Interviewer: The target is the Asp23/Gls24 family envelope stress response protein from Candidatus Hakubella thermalkaliphila.

Target sequence: MISIKNEYGEIRISEEAIADIASCTAMQCYGVVGLAGRTFPKGIPDFLKKSLKKGVLVSQREDDSYDLDLYVVIEYGTRLAEVARNLCEQVRYQVESMTGARVGHVEVHVQRLKMDK

Starting nanobody, numbered sequentially: EVQLAESGGGLVEPGGSLRLSCAASGRTSNIVYMGWGRQAPGKQRELVATINRRGITKYVDSVKGRFTISRDNAKNTVYLQMNSLKPEDTAVYYCNAFWRAGATSFAQSWGQGTQVTVSS

Predicted complex (target, then binder):
């Protein structure tokens, strides 16, 4: 939870909002065609399932910085390393710009689609 | 598949300490986080502590300040240091791993369980 105070009051920014910004940003990045886990084990905590359906896991460190794990589907035939680098840069920028959160680590977990399956 | 082997349970007096160990094997590079759950008699299993690949930890309120989860990445092993144990901590403790099973699928593994009993 991030709290921003000013002369008019307090703004609270949830980890869900961070996840939504990261997810939306990722879907706008070149080469990203999808987000999400689709199959989950029974008994998974609801908050974790909701987060991974957005394709984003937000973890708050003890120093109040945030790590982001992105689970994305990348278009076959793209340059994966370049797509992943751009994705990390854009997500960090948007999350920090829109929320004031300090982002520690952004990790991209990539999948590819095969043409014949 | 991720396989887990745990140890370290036992009988202790209230206020005592125990340290549980869990070694992971198999597709350990796919692990998202590891953790410990517990199941008391007649209750459902609850996850009480987790640690991700980068060492970020989470705890349920009932164990915060008393339990510490840590990991040794070189050995694919996690530990649960349990201090100031109370009778209500009595349960079977299970090592847990949450891991990426496929391109869009996640799975979890549980260990065999180790009994922790806190009584005078």
């Amino acid at each position: 939870m991030i709290s921003i105070k000013n002369e008019y009051g307090e703004i609270r920014i949830s980890e869900e909002a961070i996840a939504d910004i990261a997810s939306c940003t990722a879907m706008q990045c070149y080469g990203v065609v999808g987000l999400a886990g689709r199959t989950f084990p029974k008994g998974i905590p609801d908050f974790l399932k909701k987060s991974l359906k957005k394709g984003v896991l937000v973890s708050q460190r003890e120093d109040d910085s945030y790590d982001l794990d992105l689970y994305v589907v990348i278009e076959y035939g793209t340059r994966l390393a370049e797509v992943a680098r751009n994705l990390c840069e854009q997500v960090r920028y948007q999350v920090e710009s829109m929320t004031g959160a300090r982002v520690g680590h952004v990790e991209v977990h990539v999948q590819r689609l095969k043409m014949d399956k | 598949e991720v396989q887990l082997a745990e140890s370290g349970g036992g009988l202790v007096e209230p206020g005592g300490s125990l340290r549980l160990s869990c070694a992971a094997s198999g597709r350990t590079s796919n692990i998202v986080y590891m953790g410990w759950g517990r199941q008391a008699p007649g209750k459902q299993r609850e996850l009480v502590a987790t640690i991700n690949r980068r060492g970020i930890t989470k705890y349920v309120d009932s164990v915060k300040g008393r339990f510490t989860i840590s990991r040794d990445n070189a050995k694919n092993t996690v530990y649960l240091q349990m201090n100031s144990l109370k009778p209500e901590d009595t349960a079977v403790y299970y090592c847990n791993a949450f891991w990426r099973a496929g391109a869009t699928s996640f799975a979890q593994s549980w260990g065999q369980g180790t009994q922790v009993t806190v009584s005078s």

Designer: All structures and binding outcomes here are computed, not measured.

Interviewer: What happens with the binder's Phe106 to Gln and Gln108 to Tyr, both in CDR3?

Designer: Phe106 rests against target Gly37, Phe40 and Leu52, while Gln108 touches Pro41 and hydrogen-bonds to Lys42's backbone. The candidate ranks far lower, with no reliable pose. Polar glutamine probably suits that greasy patch poorly, though either mutation could be responsible.

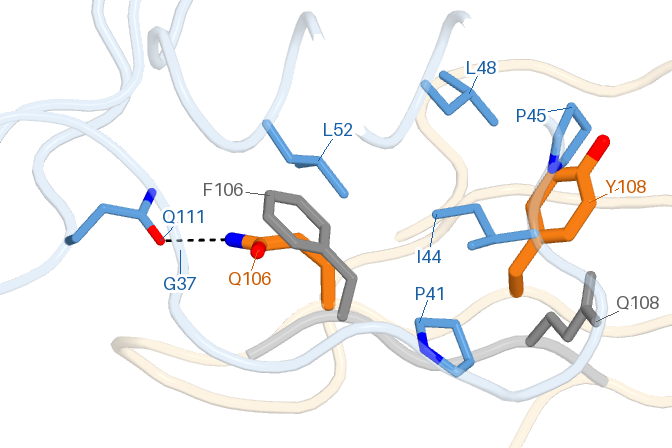
Phe106 to Gln and Gln108 to Tyr near target Pro41 and Leu52, with old side chains gray, new ones orange and target residues blue. These views use one predicted model apiece and draw its polar contacts as dashes; the text follows the consensus of the predictions, so the two can differ.

Interviewer: And Ser105 to Gln with Gln108 to Val?

Designer: Ser105 leans on target Thr39, and Gln108 on Pro41. Computed binding is essentially unchanged, so the parent stays. Valine keeps the Pro41 contact without the Lys42 hydrogen bond, suggesting that bond is dispensable.

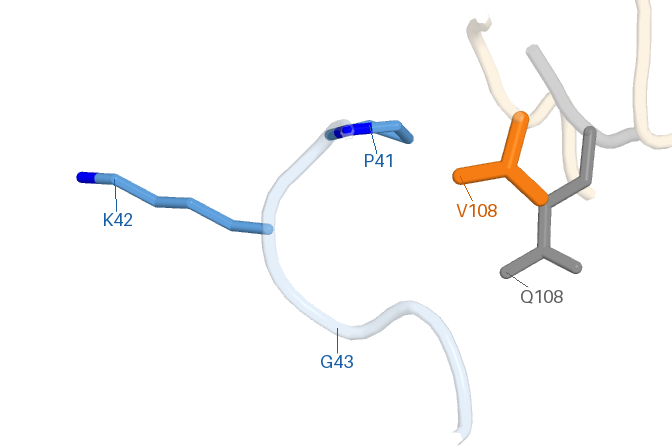
Gln108 to Val beside target Pro41 and Lys42.

Interviewer: What about Ile56 to Trp in CDR2, with Thr104 to Met in CDR3?

Designer: Ile56 lies against target Ser59, Arg61 and Asp67, and Thr104 pairs its backbone with Arg38 and Thr39. By the model, this candidate is far less likely to bind. Its placement is uncertain; tryptophan may be too bulky there.

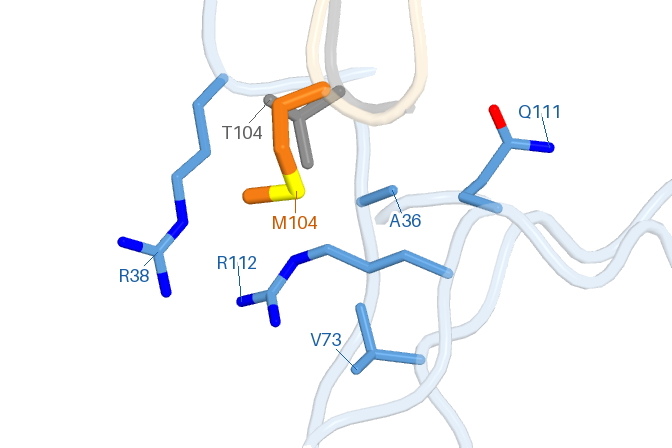
Thr104 to Met near target Arg38 and Val73.

Interviewer: Arg54 to His in CDR2, with Arg100 to Glu in CDR3?

Designer: Arg54 forms salt bridges with target Asp67, Asp69 and Glu107, while Arg100 grazes His109 and Gln111. Computed binding drops sharply, leaving no dependable pose. Short, mostly neutral histidine probably cannot satisfy that acidic cluster.

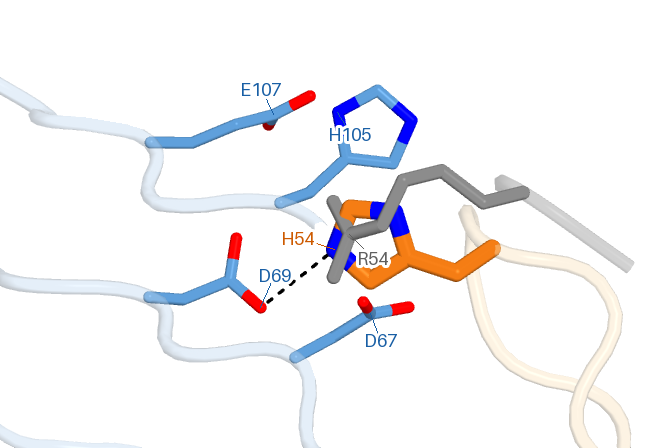
Arg54 to His by target Asp67, Asp69 and Glu107.

Interviewer: How do Ile56 to Asp and Phe106 to Ala fare?

Designer: Ile56 adjoins target Asp67, and Phe106 covers Phe40 and Leu52. The pair comes out far behind in the prediction, without a settled pose. Aspartate could repel Asp67, and alanine would leave the hydrophobic patch bare.

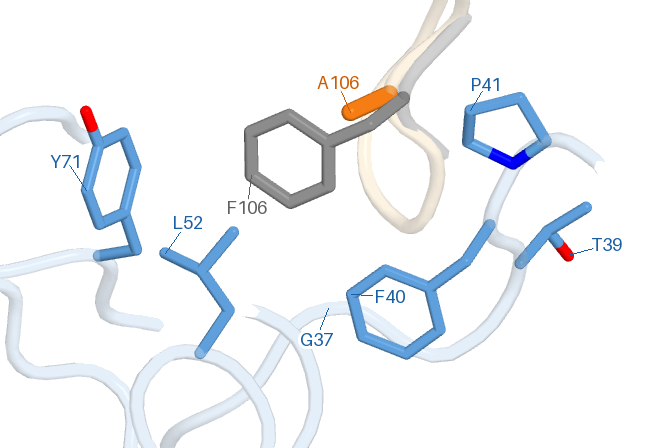
Phe106 to Ala, overlaid on the parent's pose, near target Phe40 and Leu52.

Interviewer: And Trp99 to Tyr with Ala103 to Pro, in CDR3?

Designer: Trp99 has no lasting target contact, and Ala103 just brushes Gln111. This candidate ranks higher and becomes the parent. Pro103 meets target Arg112, while Tyr99 still makes no consistent contact. Proline may stiffen the loop helpfully, but the two effects cannot be separated.

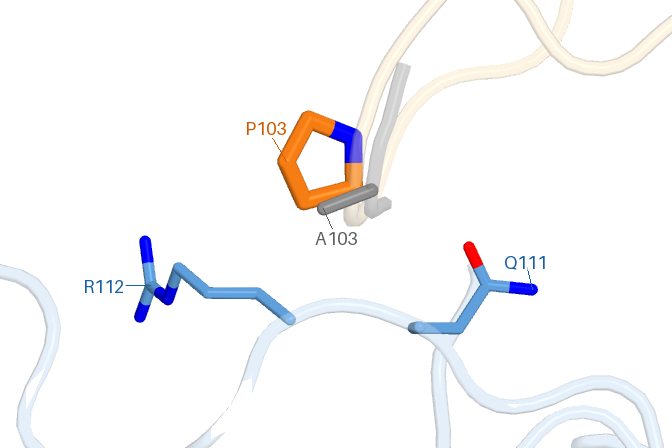
Ala103 to Pro beside target Gln111 and Arg112.

Interviewer: What of Arg54 to Lys with Arg100 to Glu?

Designer: Arg54 holds the target's acidic cluster, and Arg100 now lies against Tyr71 and Gln111. The mutations are predicted to diminish binding greatly, and no trustworthy pose emerges. Lysine keeps the charge but may lack arginine's ability to span several carboxylates. Glu100 could also be to blame.

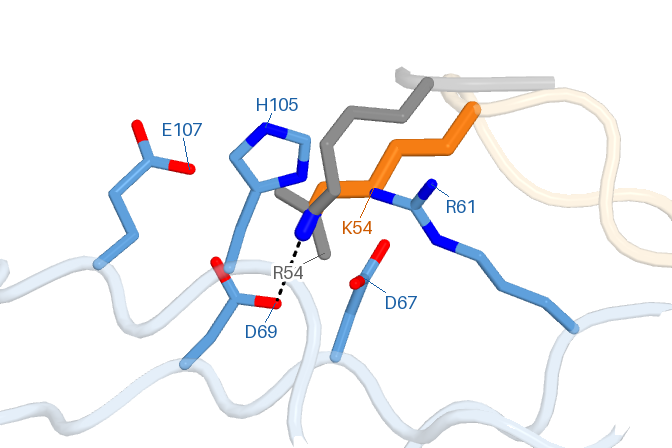
Arg54 to Lys among target Asp67, Asp69 and Glu107.

Interviewer: Ser105 to Gly alone?

Designer: Ser105 sits against target Thr39. The candidate ranks about level, and the parent is kept. Glycine hardly reaches Thr39 and the binder's Thr104 loses its backbone bond there, so those contacts seem to matter little.

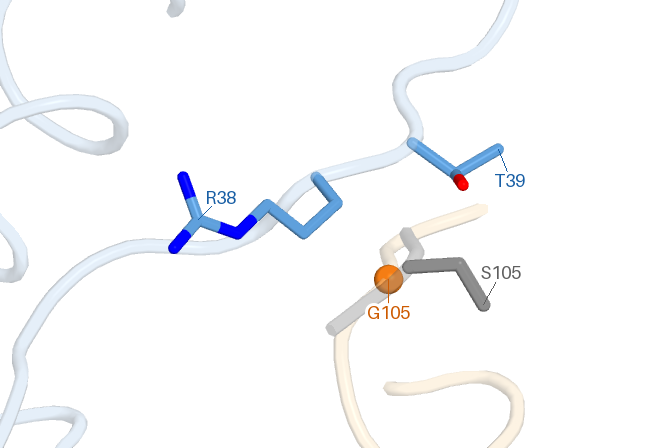
Ser105 to Gly near target Arg38 and Thr39.

Interviewer: How about Phe98 to Met and Phe106 to Tyr, in CDR3?

Designer: Phe98 touches target Pro41 and Leu52, and Phe106 touches Gly37, Phe40, Leu52 and Tyr71. The model finds binding far less likely and cannot place the binder with confidence. Burying tyrosine's hydroxyl may be costly, though methionine's share is unknown.

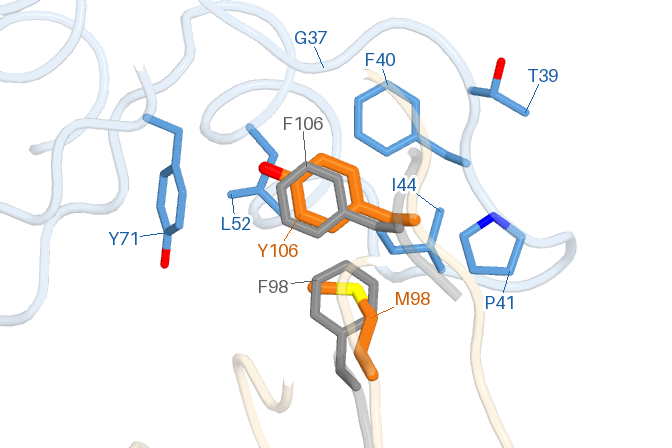
Phe98 to Met and Phe106 to Tyr around target Phe40, Pro41 and Leu52.

Interviewer: And Gly102 to Ala, in the same loop?

Designer: Gly102 only skims target Gln111. Computed binding goes down. Alanine skims it too, but the binder's Thr104 stops packing against target Arg38. The loop may need a backbone shape that glycine adopts more easily.

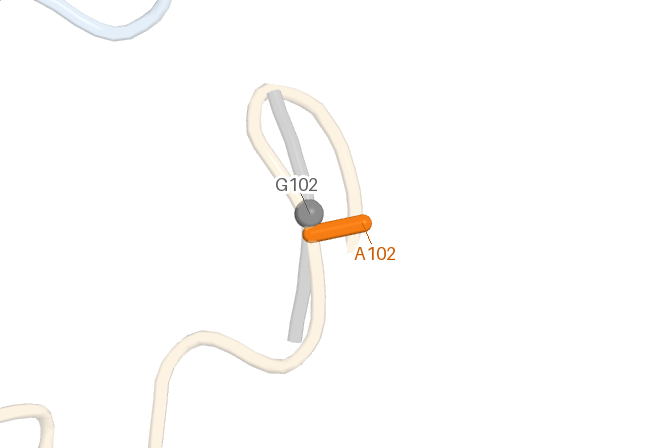
Gly102 to Ala, with no target residue close enough to draw.

Interviewer: Ile56 to Arg with Arg100 to Leu?

Designer: Ile56 contacts target Ser59, Arg61 and Asp67, and Arg100 contacts Tyr71 and Gln111. The candidate comes out behind in the prediction. Arg56 brings a positive charge close to target Arg61, and Leu100 only grazes Ala36 and Tyr71. Repulsion and lost packing could both contribute.

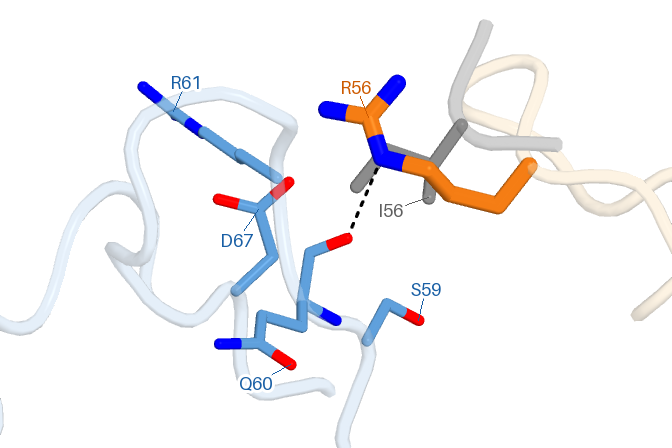
Ile56 to Arg near target Ser59, Arg61 and Asp67.

Interviewer: What do Lys58 to Arg in CDR2 and Thr104 to Tyr do?

Designer: Lys58 scarcely reaches target Glu15, while Thr104 rests on Arg38 and bonds to the backbone there and at Thr39. Together they are predicted to boost binding, giving a new parent. Arg58 lies against target Phe47. Tyr104 adds contacts with Gly34, Leu35 and Val73, plus a backbone bond to Gly37. The ring probably fills space that threonine leaves empty, though Arg58 may share the credit.

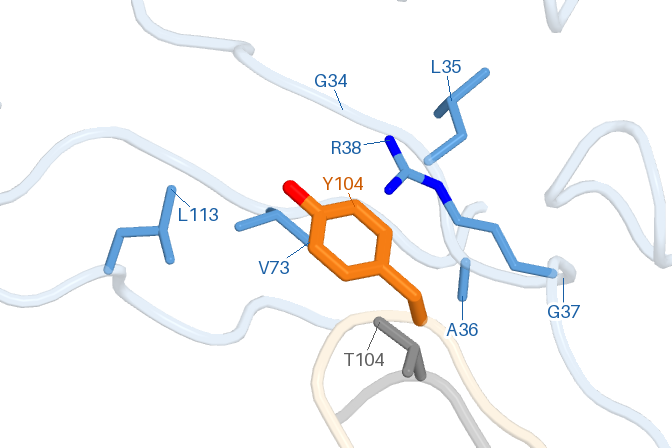
Thr104 to Tyr among target Gly34, Leu35, Arg38 and Val73.

Interviewer: Then Arg100 to Leu with Phe106 to Trp?

Designer: Arg100 now hydrogen-bonds to the backbone of target Val72 and His109, and Phe106 nestles among Ala36, Gly37, Phe40, Leu52 and Tyr71. The candidate ranks lower. Tryptophan keeps most of that packing, but leucine loses those hydrogen bonds, and the binder's Tyr104 lets go of target Gly34 and Gly37. Either loss might explain it.

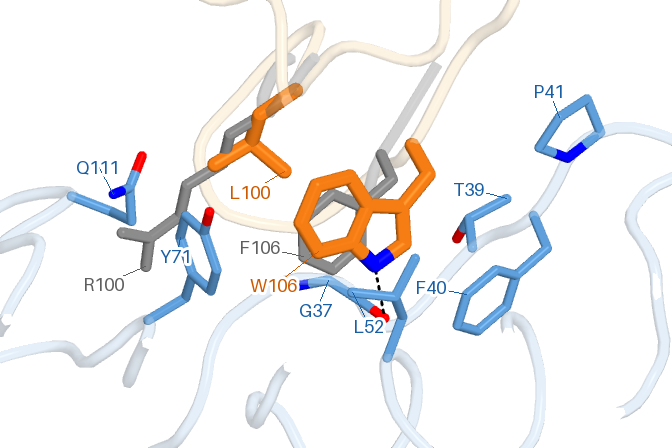
Arg100 to Leu and Phe106 to Trp near target Phe40, Tyr71 and Gln111.

Interviewer: Tyr104 to Arg with Phe106 to Leu?

Designer: Tyr104 covers target Gly34, Leu35, Arg38 and Val73, and Phe106 fills the neighbouring hollow. Computed binding falls steeply, with no credible pose. Losing both rings probably costs much packing, and arginine may repel target Arg38.

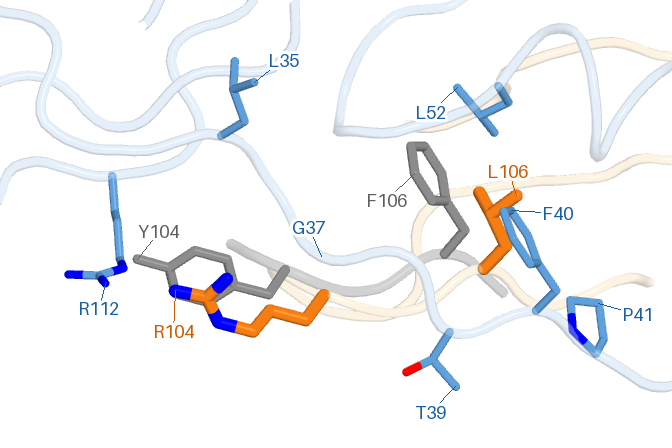
Tyr104 to Arg and Phe106 to Leu near target Leu35, Phe40 and Leu52.

Interviewer: And Pro103 to Asn with Phe106 to Leu?

Designer: Pro103 lightly touches target Ala36, Val73 and Gln111, and Phe106 sits by Phe40 and Leu52. This comes out far behind in the prediction, its pose unresolved. Leucine may underfill the hollow, or asparagine may loosen the loop.

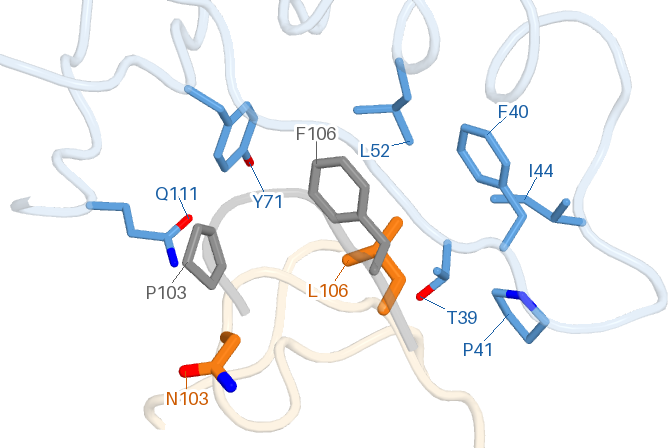
Pro103 to Asn and Phe106 to Leu near target Phe40, Leu52 and Gln111.

Interviewer: What about Arg54 to Tyr with Arg100 to Ser?

Designer: Arg54 engages the target's acidic cluster, and Arg100 the backbone of Val72 and His109. The candidate ranks far lower. Tyr54 hydrogen-bonds to target Asp69, and Ser100 to Gln111, but these neutral bonds apparently cannot replace the salt bridges and backbone bonds.

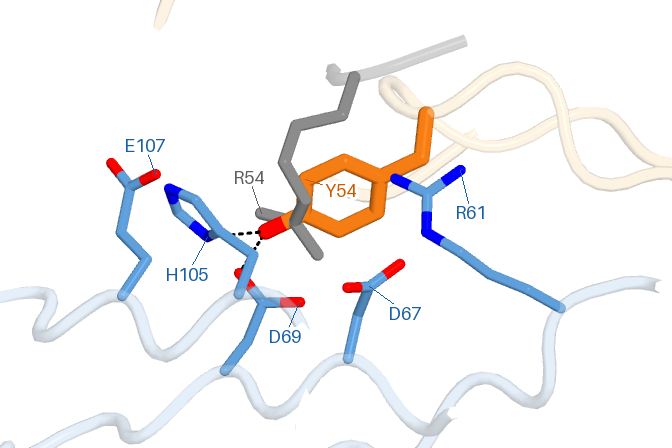
Arg54 to Tyr by target Asp67, Asp69 and His105.

Interviewer: And Arg54 to Ser by itself?

Designer: Besides its salt bridges, Arg54 lies against target His105. By the model, the candidate is much less likely to bind, and has no reliable pose. This isolates Arg54, whose charge and reach probably anchor CDR2.

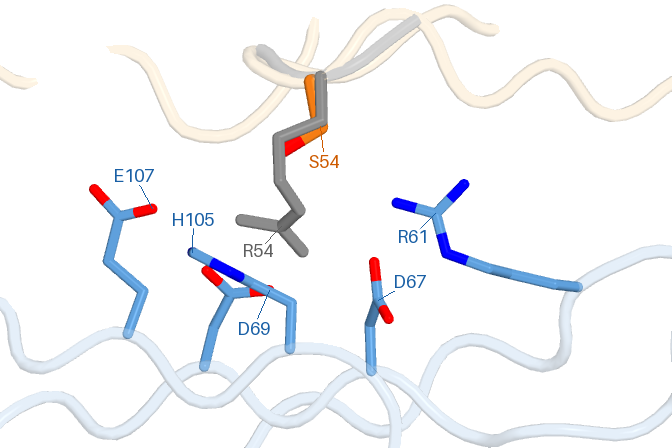
Arg54 to Ser, overlaid on the parent's pose, near target Asp67, Asp69 and Glu107.

Interviewer: Ala107 to Trp in CDR3, with Gln108 to Leu?

Designer: Ala107 brushes target Pro41, while Gln108 rests on it and bonds to Lys42's backbone. The pair is predicted to diminish binding. Tryptophan gains no packing, and leucine loses the hydrogen bond. Valine loses it too without evident cost, so the contacts leave this unexplained.

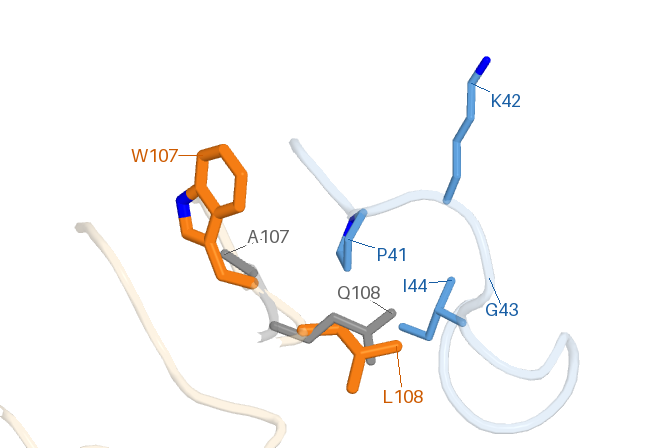
Ala107 to Trp and Gln108 to Leu near target Pro41 and Lys42.

Interviewer: And Phe98 to Leu?

Designer: Phe98 lies against target Pro41, Ile44 and Leu52. Computed binding goes up greatly, and this becomes the parent. Leucine keeps Pro41 and Ile44 but gives up Leu52, so the contacts do not account for the gain. A smaller, branched side chain may simply fit more comfortably.

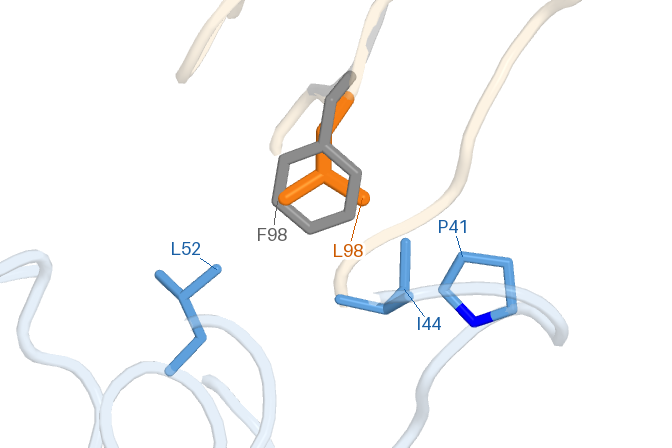
Phe98 to Leu beside target Pro41, Ile44 and Leu52.

Interviewer: Which design is best overall?

Designer: That one, which ranks far higher than the start and has a confidently predicted interface. It carries Lys58 to Arg, Phe98 to Leu, Trp99 to Tyr, Ala103 to Pro and Thr104 to Tyr.

Final sequence: EVQLAESGGGLVEPGGSLRLSCAASGRTSNIVYMGWGRQAPGKQRELVATINRRGITRYVDSVKGRFTISRDNAKNTVYLQMNSLKPEDTAVYYCNALYRAGPYSFAQSWGQGTQVTVSS

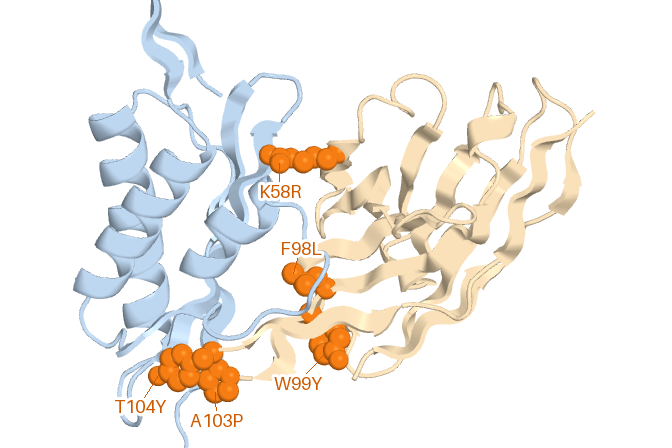
The final complex, with the target pale blue, the binder pale orange and side chains that differ from the start as orange spheres.

Interviewer: What does this target want from a binder?

Designer: In CDR2, the predictions favor Arg54 against the target's Asp67, Asp69 and Glu107, a compact, uncharged Ile56, and Arg58, which ends up on Phe47 with a salt bridge to Glu15. In CDR3, they favor Leu98 against target Pro41 and Ile44, Arg100 reaching the backbone of Val72 and His109, and Gly102 and Pro103 in the loop. The rings of Tyr104 and Phe106 cover the target's nonpolar surface while their backbones pair with its Gly37 to Thr39 stretch.

Binder positions 105 and 108 look more forgiving. The predictions argue against replacing Arg54 or Gly102. They also discourage changing Arg100 or Phe106, or putting charge or bulk at 56, although that evidence comes only from paired mutations.